# Tuning a minibinder against a Synechococcus secreted protein

The target is a putative conserved secreted protein from unclassified Synechococcus.

Target sequence: MNIKIILTSILSVAASTWLANPVHSFTSEINAIESVIENRVGTKVLWSNGHDLCKGDIYGFYNPEKDVVVMCQENHSFDYNELIGTLKHEGWHAVQHKCNNNKAALSDELIRKHMDSRTRNVLHNYPHKQHRSEAEARVVENIPTKNWISGVEFYCS

Starting binder: MEIYIYKKPRTEEQKERRKLVKEGLKALEKELKNGTGELTDKEKRDRFLEFFHKAYEKQLKKKK

Backbone model:
Amino acid sequence: MNIKIILTSILSVAASTWLANPVHSFTSEINAIESVIENRVGTKVLWSNGHDLCKGDIYGFYNPEKDVVVMCQENHSFDYNELIGTLKHEGWHAVQHKCNNNKAALSDELIRKHMDSRTRNVLHNYPHKQHRSEAEARVVENIPTKNWISGVEFYCS
Amino acid sequence: MEIYIYKKPRTEEQKERRKLVKEGLKALEKELKNGTGELTDKEKRDRFLEFFHKAYEKQLKKKK
């Protein structure tokens, strides 16, 4: 599985049947992503209510020194895709840190090609040294879960 | 090494739903403190996801 397949799958997800069995699918998908983060990357996932950093407006964070993904439960809006997107985003920072020498895995060209204008605007709020890694996580957070998992297996093998 | 935070703008509808999530989590925490025995972090997560899914289903009914 390569990067081209991961990014092409973003475009094809729009045609998927996301309307069926949302409750059971939802729980299984979250469990699969979390299991991959914990068992393939080796990073702990914490589901927080009241963490000091979650008191702002953030969805979550990855702490590379402690090697922990923190989900800010209280800051999500009861949106299935929002919660899964946060897991994929923060989990990918763990992949970058632990499996790619703390660097973005995609080339600058691929990140810029698939990055939207909202991501370009939000990067100005991040330290410059984080720009590639953050842009990459925002590109990857929207790919189908199967392709996201395949990407983790490829970079963390 | 700097922490990677994840923040993005919310619509007004998302802000309102977020208030409901915060209220539900406070109620869930109070309920868990009054329960018998200590729950693991995974069990607490599962209780949160159950609550979250019910609210998600309610939002789907309102939309359509």
């Amino acid at each position: 599985m390569n990067i081209k397949i991961i990014l092409t799958s973003i475009l094809s997800v729009a045609a998927s049947t996301w309307l069926a069995n949302p409750v059971h699918s939802f729980t299984s998908e979250i469990n699969a992503i979390e299991s991959v983060i914990e068992n393939r990357v080796g990073t702990k996932v914490l589901w927080s209510n009241g963490h000091d950093l979650c008191k702002g407006d953030i969805y979550g964070f990855y702490n590379p020194e402690k090697d922990v993904v923190v989900m800010c439960q209280e800051n999500h809006s009861f949106d299935y895709n929002e919660l899964i997107g946060t897991l994929k985003h923060e989990g990918w920072h763990a992949v970058q840190h632990k499996c790619n020498n703390n660097k973005a895995a995609l080339s600058d060209e691929l990140i810029r090609k698939h990055m939207d204008s909202r991501t370009r605007n939000v990067l100005h709020n991040y330290p410059h040294k984080q720009h590639r890694s953050e842009a990459e996580a925002r590109v990857v957070e929207n790919i189908p879960t199967k392709n996201w998992i395949s990407g983790v297996e490829f970079y963390c093998s | 090494m700097e922490i990677y935070i994840y923040k993005k703008p919310r619509t007004e509808e998302q802000k309102e739903r977020r208030k409901l999530v915060k209220e539900g989590l406070k109620a869930l925490e109070k309920e868990l403190k009054n329960g018998t025995g200590e729950l693991t972090d995974k069990e607490k997560r599962d209780r949160f996801l159950e609550f979250f899914h019910k609210a998600y289903e309610k939002q789907l009914k309102k939309k359509k």

Every structure here is computed, and every binding outcome is inferred from those predictions rather than measured.

## The N-terminus and the helix edges

The starting binder serves as the template, the best design so far. The first candidate carries Met1→His and His53→Ser. Met1 lies against target Pro64 and Glu65, and His53, in the second helix, touches target Val23. By the model, binding is about as likely as before, so neither replacement is kept. His1 meets target Pro64 and His97, and Ser53 meets target Phe26, apparently an even trade.

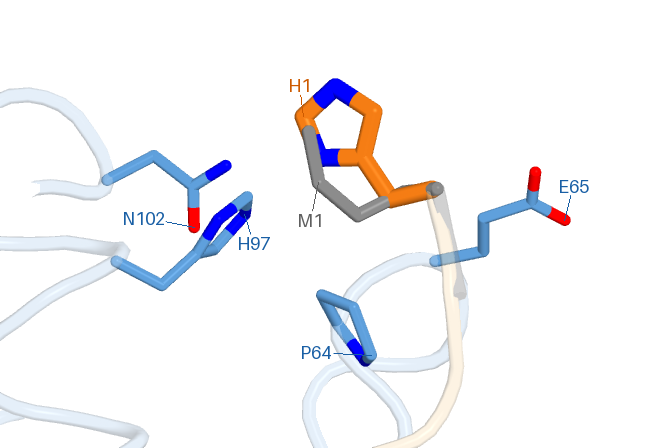
Met1→His, with the old side chain gray, the new one orange, and target Pro64, Glu65, His97 and Asn102 blue. Here and below, any dashes link polar atoms that lie close in one sampled model; the discussion ignores those that don't recur across predictions.

Next come Glu2→Gln and Leu20→Ile. Glu2 forms a salt bridge with target Lys129 and hydrogen-bonds to target Gln130, while Leu20, in the first helix, rests on target Phe78. Predicted stability is essentially unchanged, and the template stays. Gln2 retains the hydrogen bond without the salt bridge, and Ile20 has no steady contact, suggesting that neither lost interaction is essential.

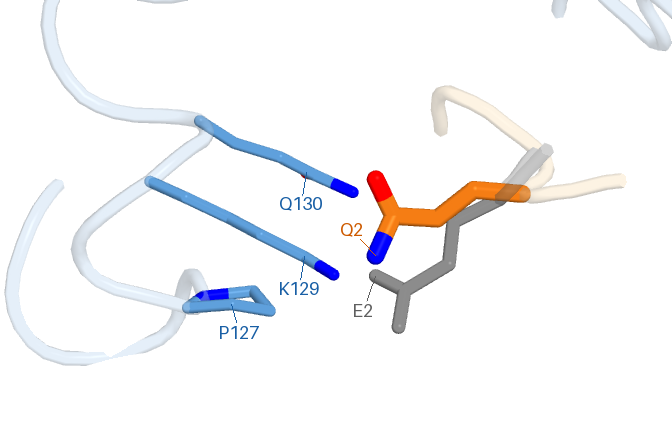
Glu2→Gln beside target Pro127, Lys129 and Gln130.

## The strand and its adjoining loop

Ile5→Phe alters a strand residue that touches target Ile58 and Tyr126. This replacement is predicted to stabilize the complex and enters the template. Phe5 contacts target Leu53, Ile58 and Phe61 and keeps its backbone hydrogen bond to Tyr126. Binder Tyr6 and Lys8 also gain backbone hydrogen bonds, to target Glu90 and Asp57 respectively. The larger ring probably covers this hydrophobic patch better and helps seat the strand.

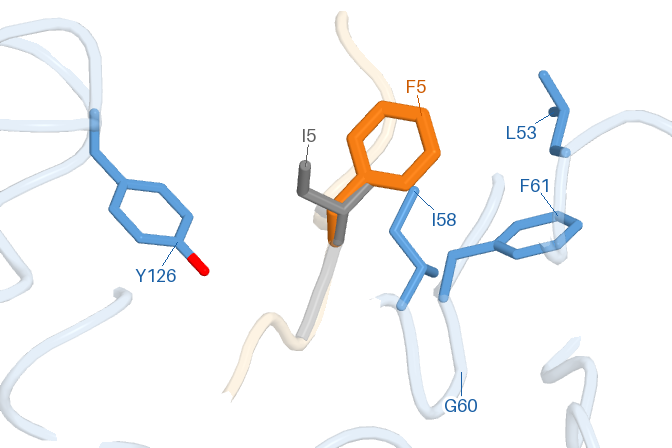
Ile5→Phe among target Leu53, Ile58, Phe61 and Tyr126.

Tyr4→Phe is paired with Ala55→Gly. Tyr4 sits among target Tyr62, Pro64, His93 and Gln130 and hydrogen-bonds to target Asn102; Ala55, in the second helix, touches target Phe78. The model finds this candidate far more likely to bind, and both replacements carry forward. Phe4 loses the Asn102 bond, keeps its backbone pairing with Tyr62 and lies against target His93, Gln130 and Ser133. Gly55 hardly reaches Phe78. The site may prefer a ring without a hydroxyl to desolvate, but the two effects cannot be separated.

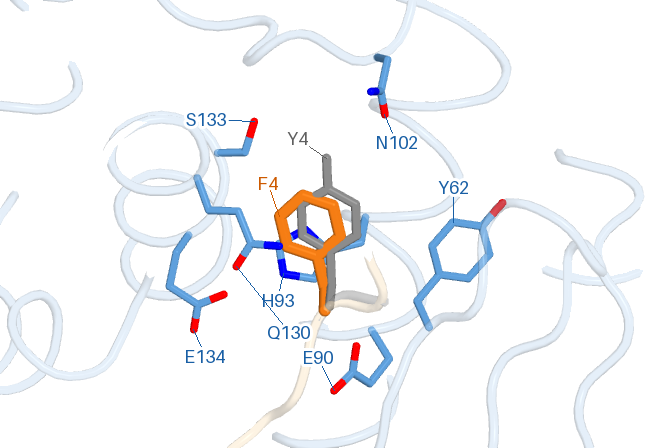
Tyr4→Phe with target Tyr62, His93, Asn102, Gln130 and Ser133.

Just past the strand, Lys8→Pro replaces a residue that touches target Tyr59 and pairs with the backbone of target Asp57. It is predicted to destabilize the complex greatly and is dropped. Pro8 still meets Tyr59, but the pairing disappears, as does the salt bridge from binder Glu2. Proline has no amide hydrogen and restricts the backbone, either of which could disrupt this loop.

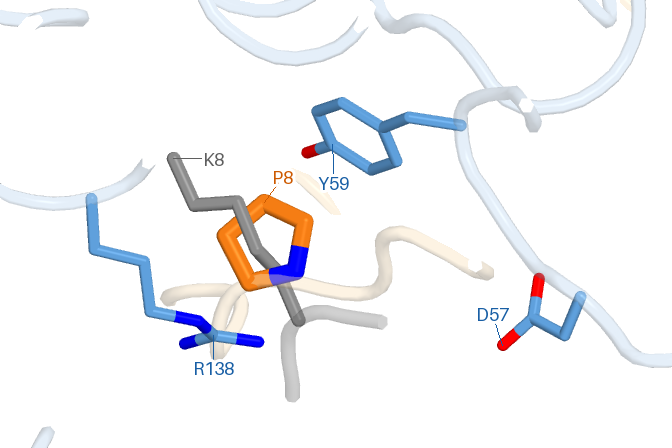
Lys8→Pro near target Asp57, Tyr59 and Arg138.

## The helical face and the N-terminal segment

Phe51→Leu changes a second-helix residue resting against target Phe78. Binding becomes less likely, by the model, so Phe51 stays. Leu51 only grazes Phe78, and renewed contact from binder Leu20 does not make up for it. Leucine probably lacks the reach and flat surface needed to meet that ring.

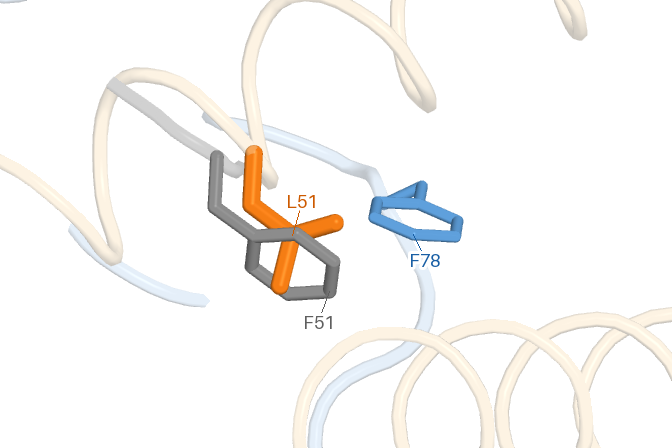
Phe51→Leu next to target Phe78.

Another candidate combines Phe4→Tyr with Phe48→Tyr. Phe4 contacts target His93, Gln130 and Ser133, and Phe48, in the second helix, contacts target Trp47, Gln73 and Leu83. A large destabilization is predicted, and the template stands. Tyr4 regains its hydrogen bond to target Asn102, while Tyr48 keeps only Gln73. Added hydroxyls may suit neither site, though the share of each is unknown.

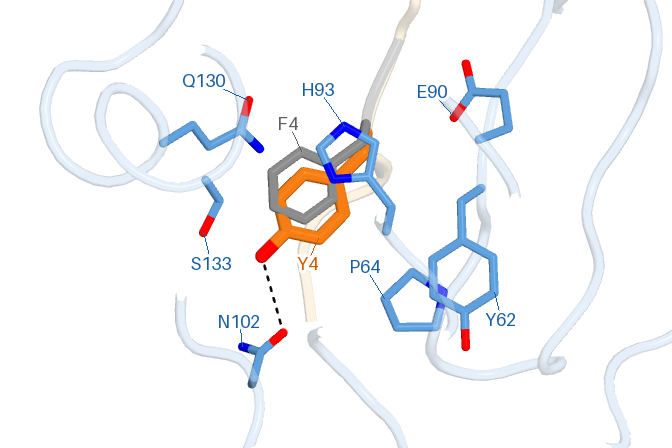
Phe4→Tyr among target Tyr62, His93, Asn102 and Gln130.

Lys8→Trp comes with Leu20→Val. Lys8 pairs with target Asp57 and touches target Tyr59, whereas Leu20 now only brushes target Phe78. This candidate is less likely to bind, by the model, and is set aside. Trp8 spreads over target Tyr59, Arg118, Val122 and Arg138 but loses the backbone pairing. Val20 touches Phe78 as binder Tyr56 leaves it. As with proline, the lost pairing may matter, here outweighing the added surface.

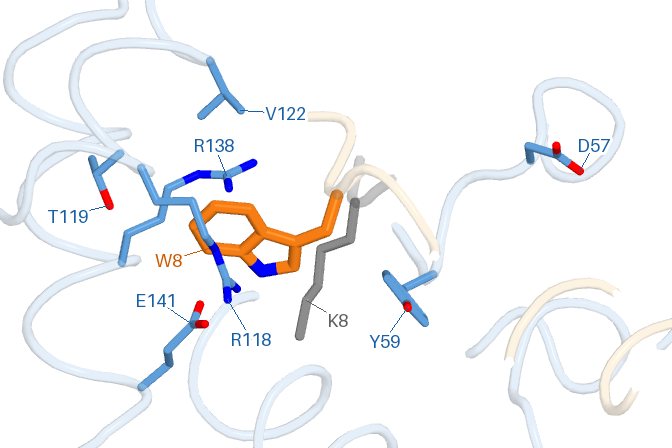
Lys8→Trp with target Asp57, Tyr59, Arg118, Val122 and Arg138.

Arg17→Gln and Gln59→Trp alter one residue in each helix. Arg17 touches target Ser77 and hydrogen-bonds to its backbone, and Gln59 scarcely meets target Phe78. The model sees no real change in the likelihood of binding, so neither is adopted. Gln17 stays against Ser77 and bonds to the backbone of Phe78 instead, while Trp59 remains peripheral. One hydrogen bond seems to substitute for the other.

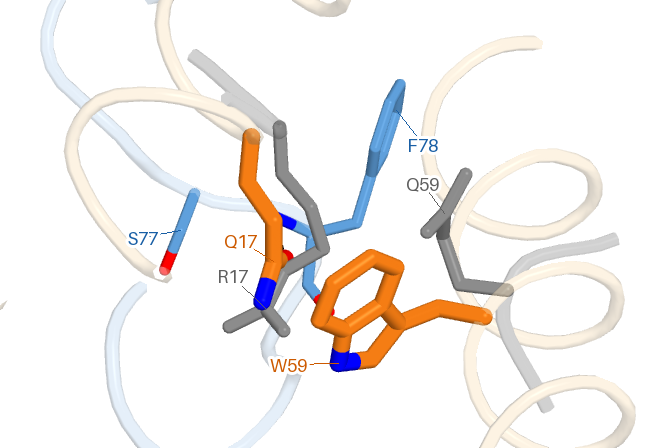
Arg17→Gln and Gln59→Trp around target Ser77 and Phe78.

Phe51→Lys puts a charged chain in place of the ring against target Phe78. The complex is predicted to be strongly destabilized, and the template is retained. Lys51 finds no lasting partner, binder Leu49 leaves target Trp47, and binder Tyr6 loses its bond to target Glu90. Together with the leucine result, this suggests that position 51 needs a hydrophobic, preferably aromatic, side chain.

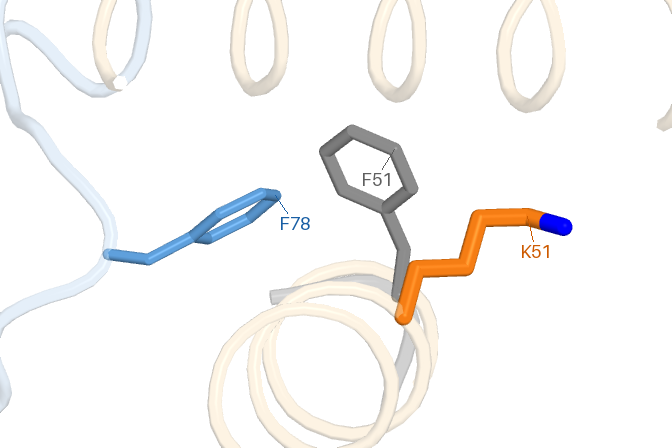
Phe51→Lys beside target Phe78.

The next candidate has Glu2→Phe and Arg18→Tyr. Glu2 engages target Lys129 and Gln130; Arg18, in the first helix, hydrogen-bonds to target Asn75 and the backbone of target Gly56. By the model it is much less likely to bind, and it is discarded. Phe2 moves to target Leu53, Phe61 and Asn63, and Tyr18 bonds to target Tyr59 and Glu82. Binder Ile3, Tyr6 and Lys7 all lose backbone hydrogen bonds, so the new contacts may come at the cost of a well-seated strand.

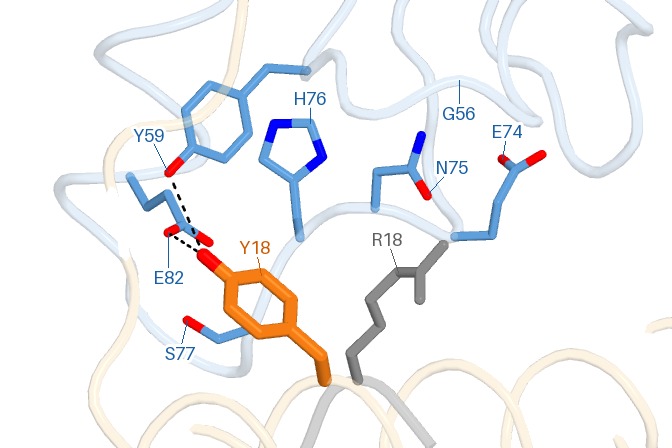
Arg18→Tyr with target Gly56, Tyr59, Asn75 and Glu82.

Val21→Ser changes a first-helix residue nestled against target Glu74, Ser77 and Phe78. It is predicted to destabilize the complex, so valine remains. Ser21 still touches Phe78 and hydrogen-bonds to the backbone of target His76, but both it and binder Lys22 lose Glu74. The new bond probably does not repay the loss of valine's nonpolar bulk.

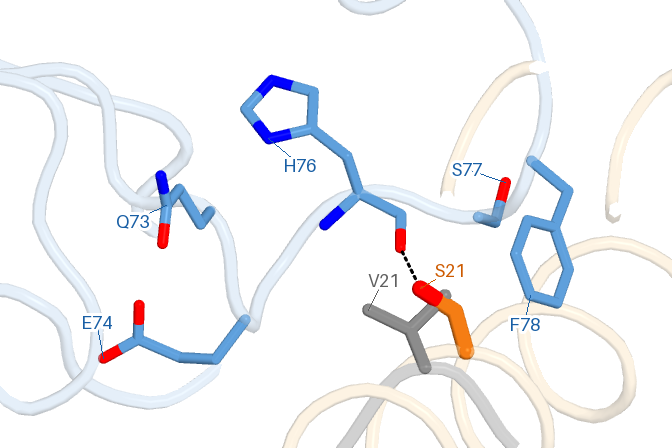
Val21→Ser near target Glu74, His76, Ser77 and Phe78.

Phe48→Leu replaces the ring that meets target Trp47, Gln73 and Leu83. Binding is far less likely, by the model, and the replacement is rejected. Leu48 loses these partners and touches target Phe78 instead, while binder Phe52 parts from target His76 and Asp79. The phenyl ring appears to hold the second helix in position.

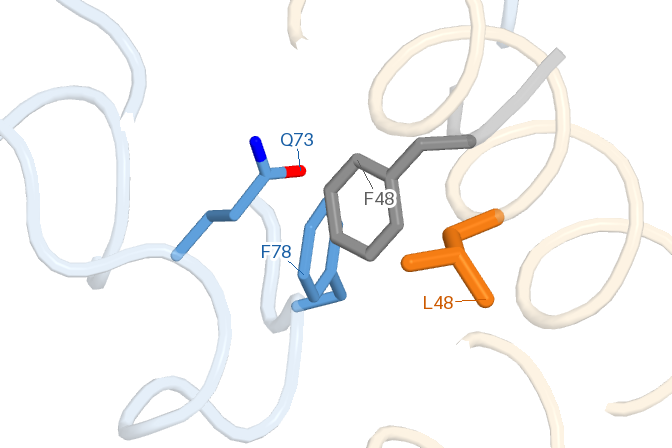
Phe48→Leu with target Gln73 and Phe78, the old binder overlaid on the new pose.

Phe5→Ala and Leu49→Ala shorten two side chains. Phe5 covers target Leu53, Ile58 and Phe61, and Leu49 touches target Ile30 and Trp47. The pair is predicted to destabilize the complex and is not kept. Of its patch, Ala5 retains only Ile58, and Ala49 shifts to target Ser25 and Phe26. Binder Phe4 also loses its pairing with target Tyr62. Reduced hydrophobic contact at either site is a plausible cause.

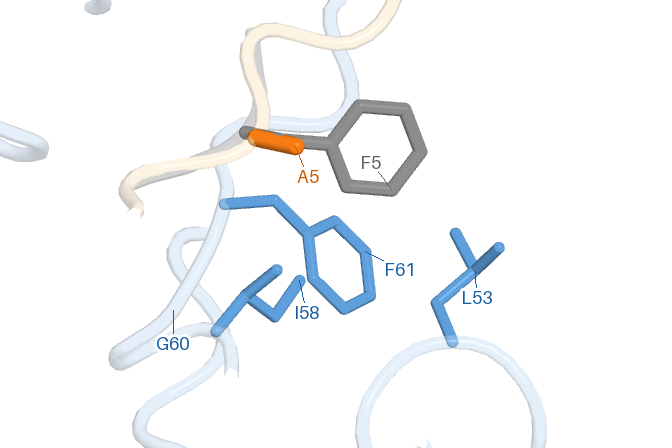
Phe5→Ala beside target Leu53, Ile58, Gly60 and Phe61.

Glu2→Met accompanies Phe51→Ile, replacing the salt-bridge partner of target Lys129 and the ring against target Phe78. The model rates binding as much less likely, leaving the template as it is. Met2 lies along target Pro127, Lys129 and Gln130 without polar bonds, Ile51 makes only glancing contact, and binder Lys8 loses its pairing with target Asp57. Earlier results make position 51 the likelier cause, though methionine may contribute.

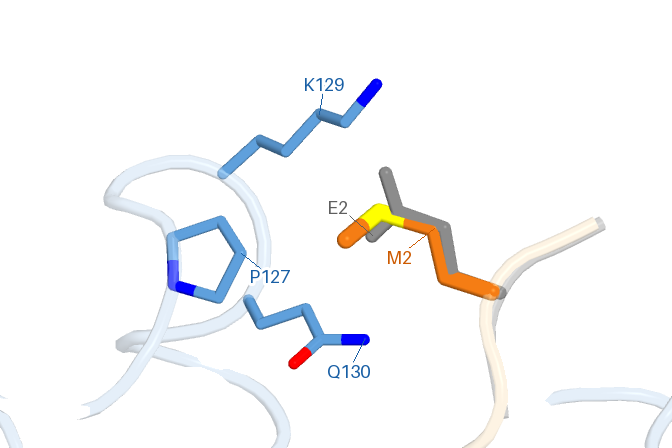
Glu2→Met with target Pro127, Lys129 and Gln130.

## The middle of the second helix

Phe52→Tyr and His53→Gln change neighboring residues. Phe52 contacts target His76, Phe78, Asp79, Tyr80 and Leu83, and His53 now touches Tyr80. Together they are predicted to stabilize the complex, and this candidate becomes the template. Tyr52 keeps most of the ring's contacts and hydrogen-bonds to target Glu82 and the backbones of Phe78 and Asp79. Both new residues meet target Phe26. A hydroxyl with ready polar partners could explain the gain, although Gln53 may share in it.

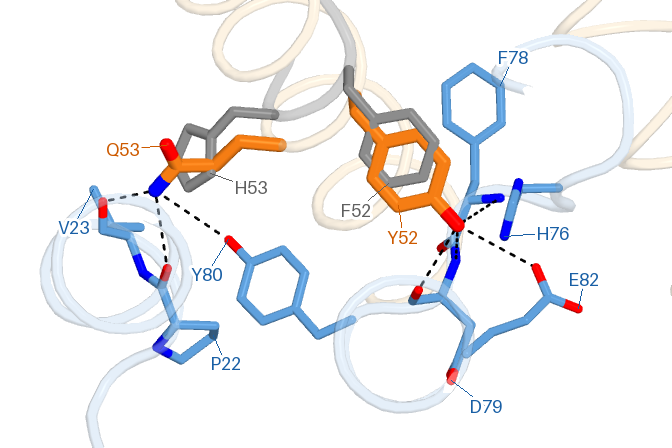
Phe52→Tyr and His53→Gln among target His76, Phe78, Asp79, Tyr80 and Glu82.

Arg45→Asn is combined with Tyr52→His. Arg45 forms a salt bridge with target Glu34, hydrogen-bonds to target Asn31 and touches target Trp47; Tyr52 bonds to target Phe78, Asp79 and Glu82. The prediction is a sharply destabilized complex, so both are dropped. Asn45 keeps only Trp47, and His52 turns toward target Trp47, Gln73 and Leu83, bonding to Gln73. Losing both polar networks may shift the binder, since its strand also gives up backbone bonds.

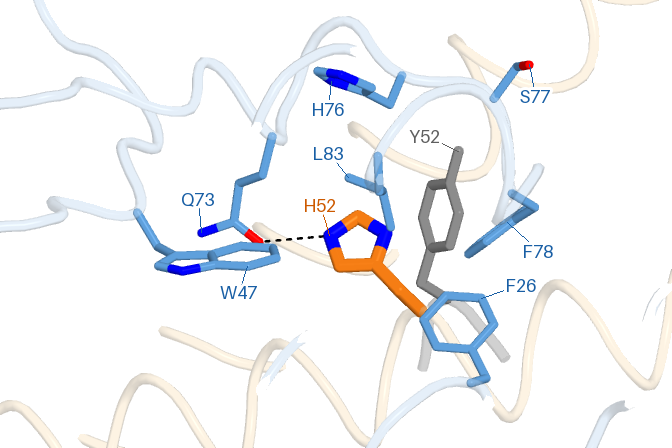
Tyr52→His near target Trp47, Gln73, Phe78 and Leu83.

## The whole interface

The best design carries Tyr4→Phe, Ile5→Phe, Phe52→Tyr, His53→Gln and Ala55→Gly. By the model it is far more likely to bind than the starting binder, and its interface is predicted with confidence.

Final binder: MEIFFYKKPRTEEQKERRKLVKEGLKALEKELKNGTGELTDKEKRDRFLEFYQKGYEKQLKKKK

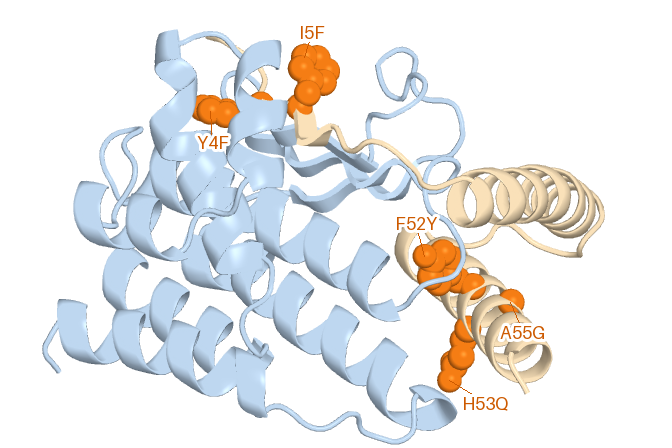
The final complex, with the target pale blue, the binder pale orange and side chains that differ from the start as orange spheres.

The predictions favor a binder strand that pairs with the backbone of target Tyr59, Gly60 and Tyr62. Phenylalanine at binder position 5, covering target Leu53, Ile58 and Phe61, is the only gain isolated by a single replacement. Phe4 is favored in combination with Gly55, and Lys8 preserves the backbone pairing with target Asp57 that proline and tryptophan lose.

On the binder's helices, the predictions favor Phe48 against target Trp47 and Leu83, with Phe51 and nonpolar Val21 against target Phe78. Evidence from paired replacements also supports hydrophobic Leu49, positively charged Arg45 near target Glu34, and hydrogen-bonding Tyr52 alongside Gln53. Binder positions 1, 17, 20 and 59 appear more forgiving.

The model disfavors smaller or charged replacements for the key rings, serine at position 21 and proline at position 8. New side-chain contacts alone are a poor guide, because several candidates gain them while losing backbone bonds in or beside the strand and are predicted to bind less well.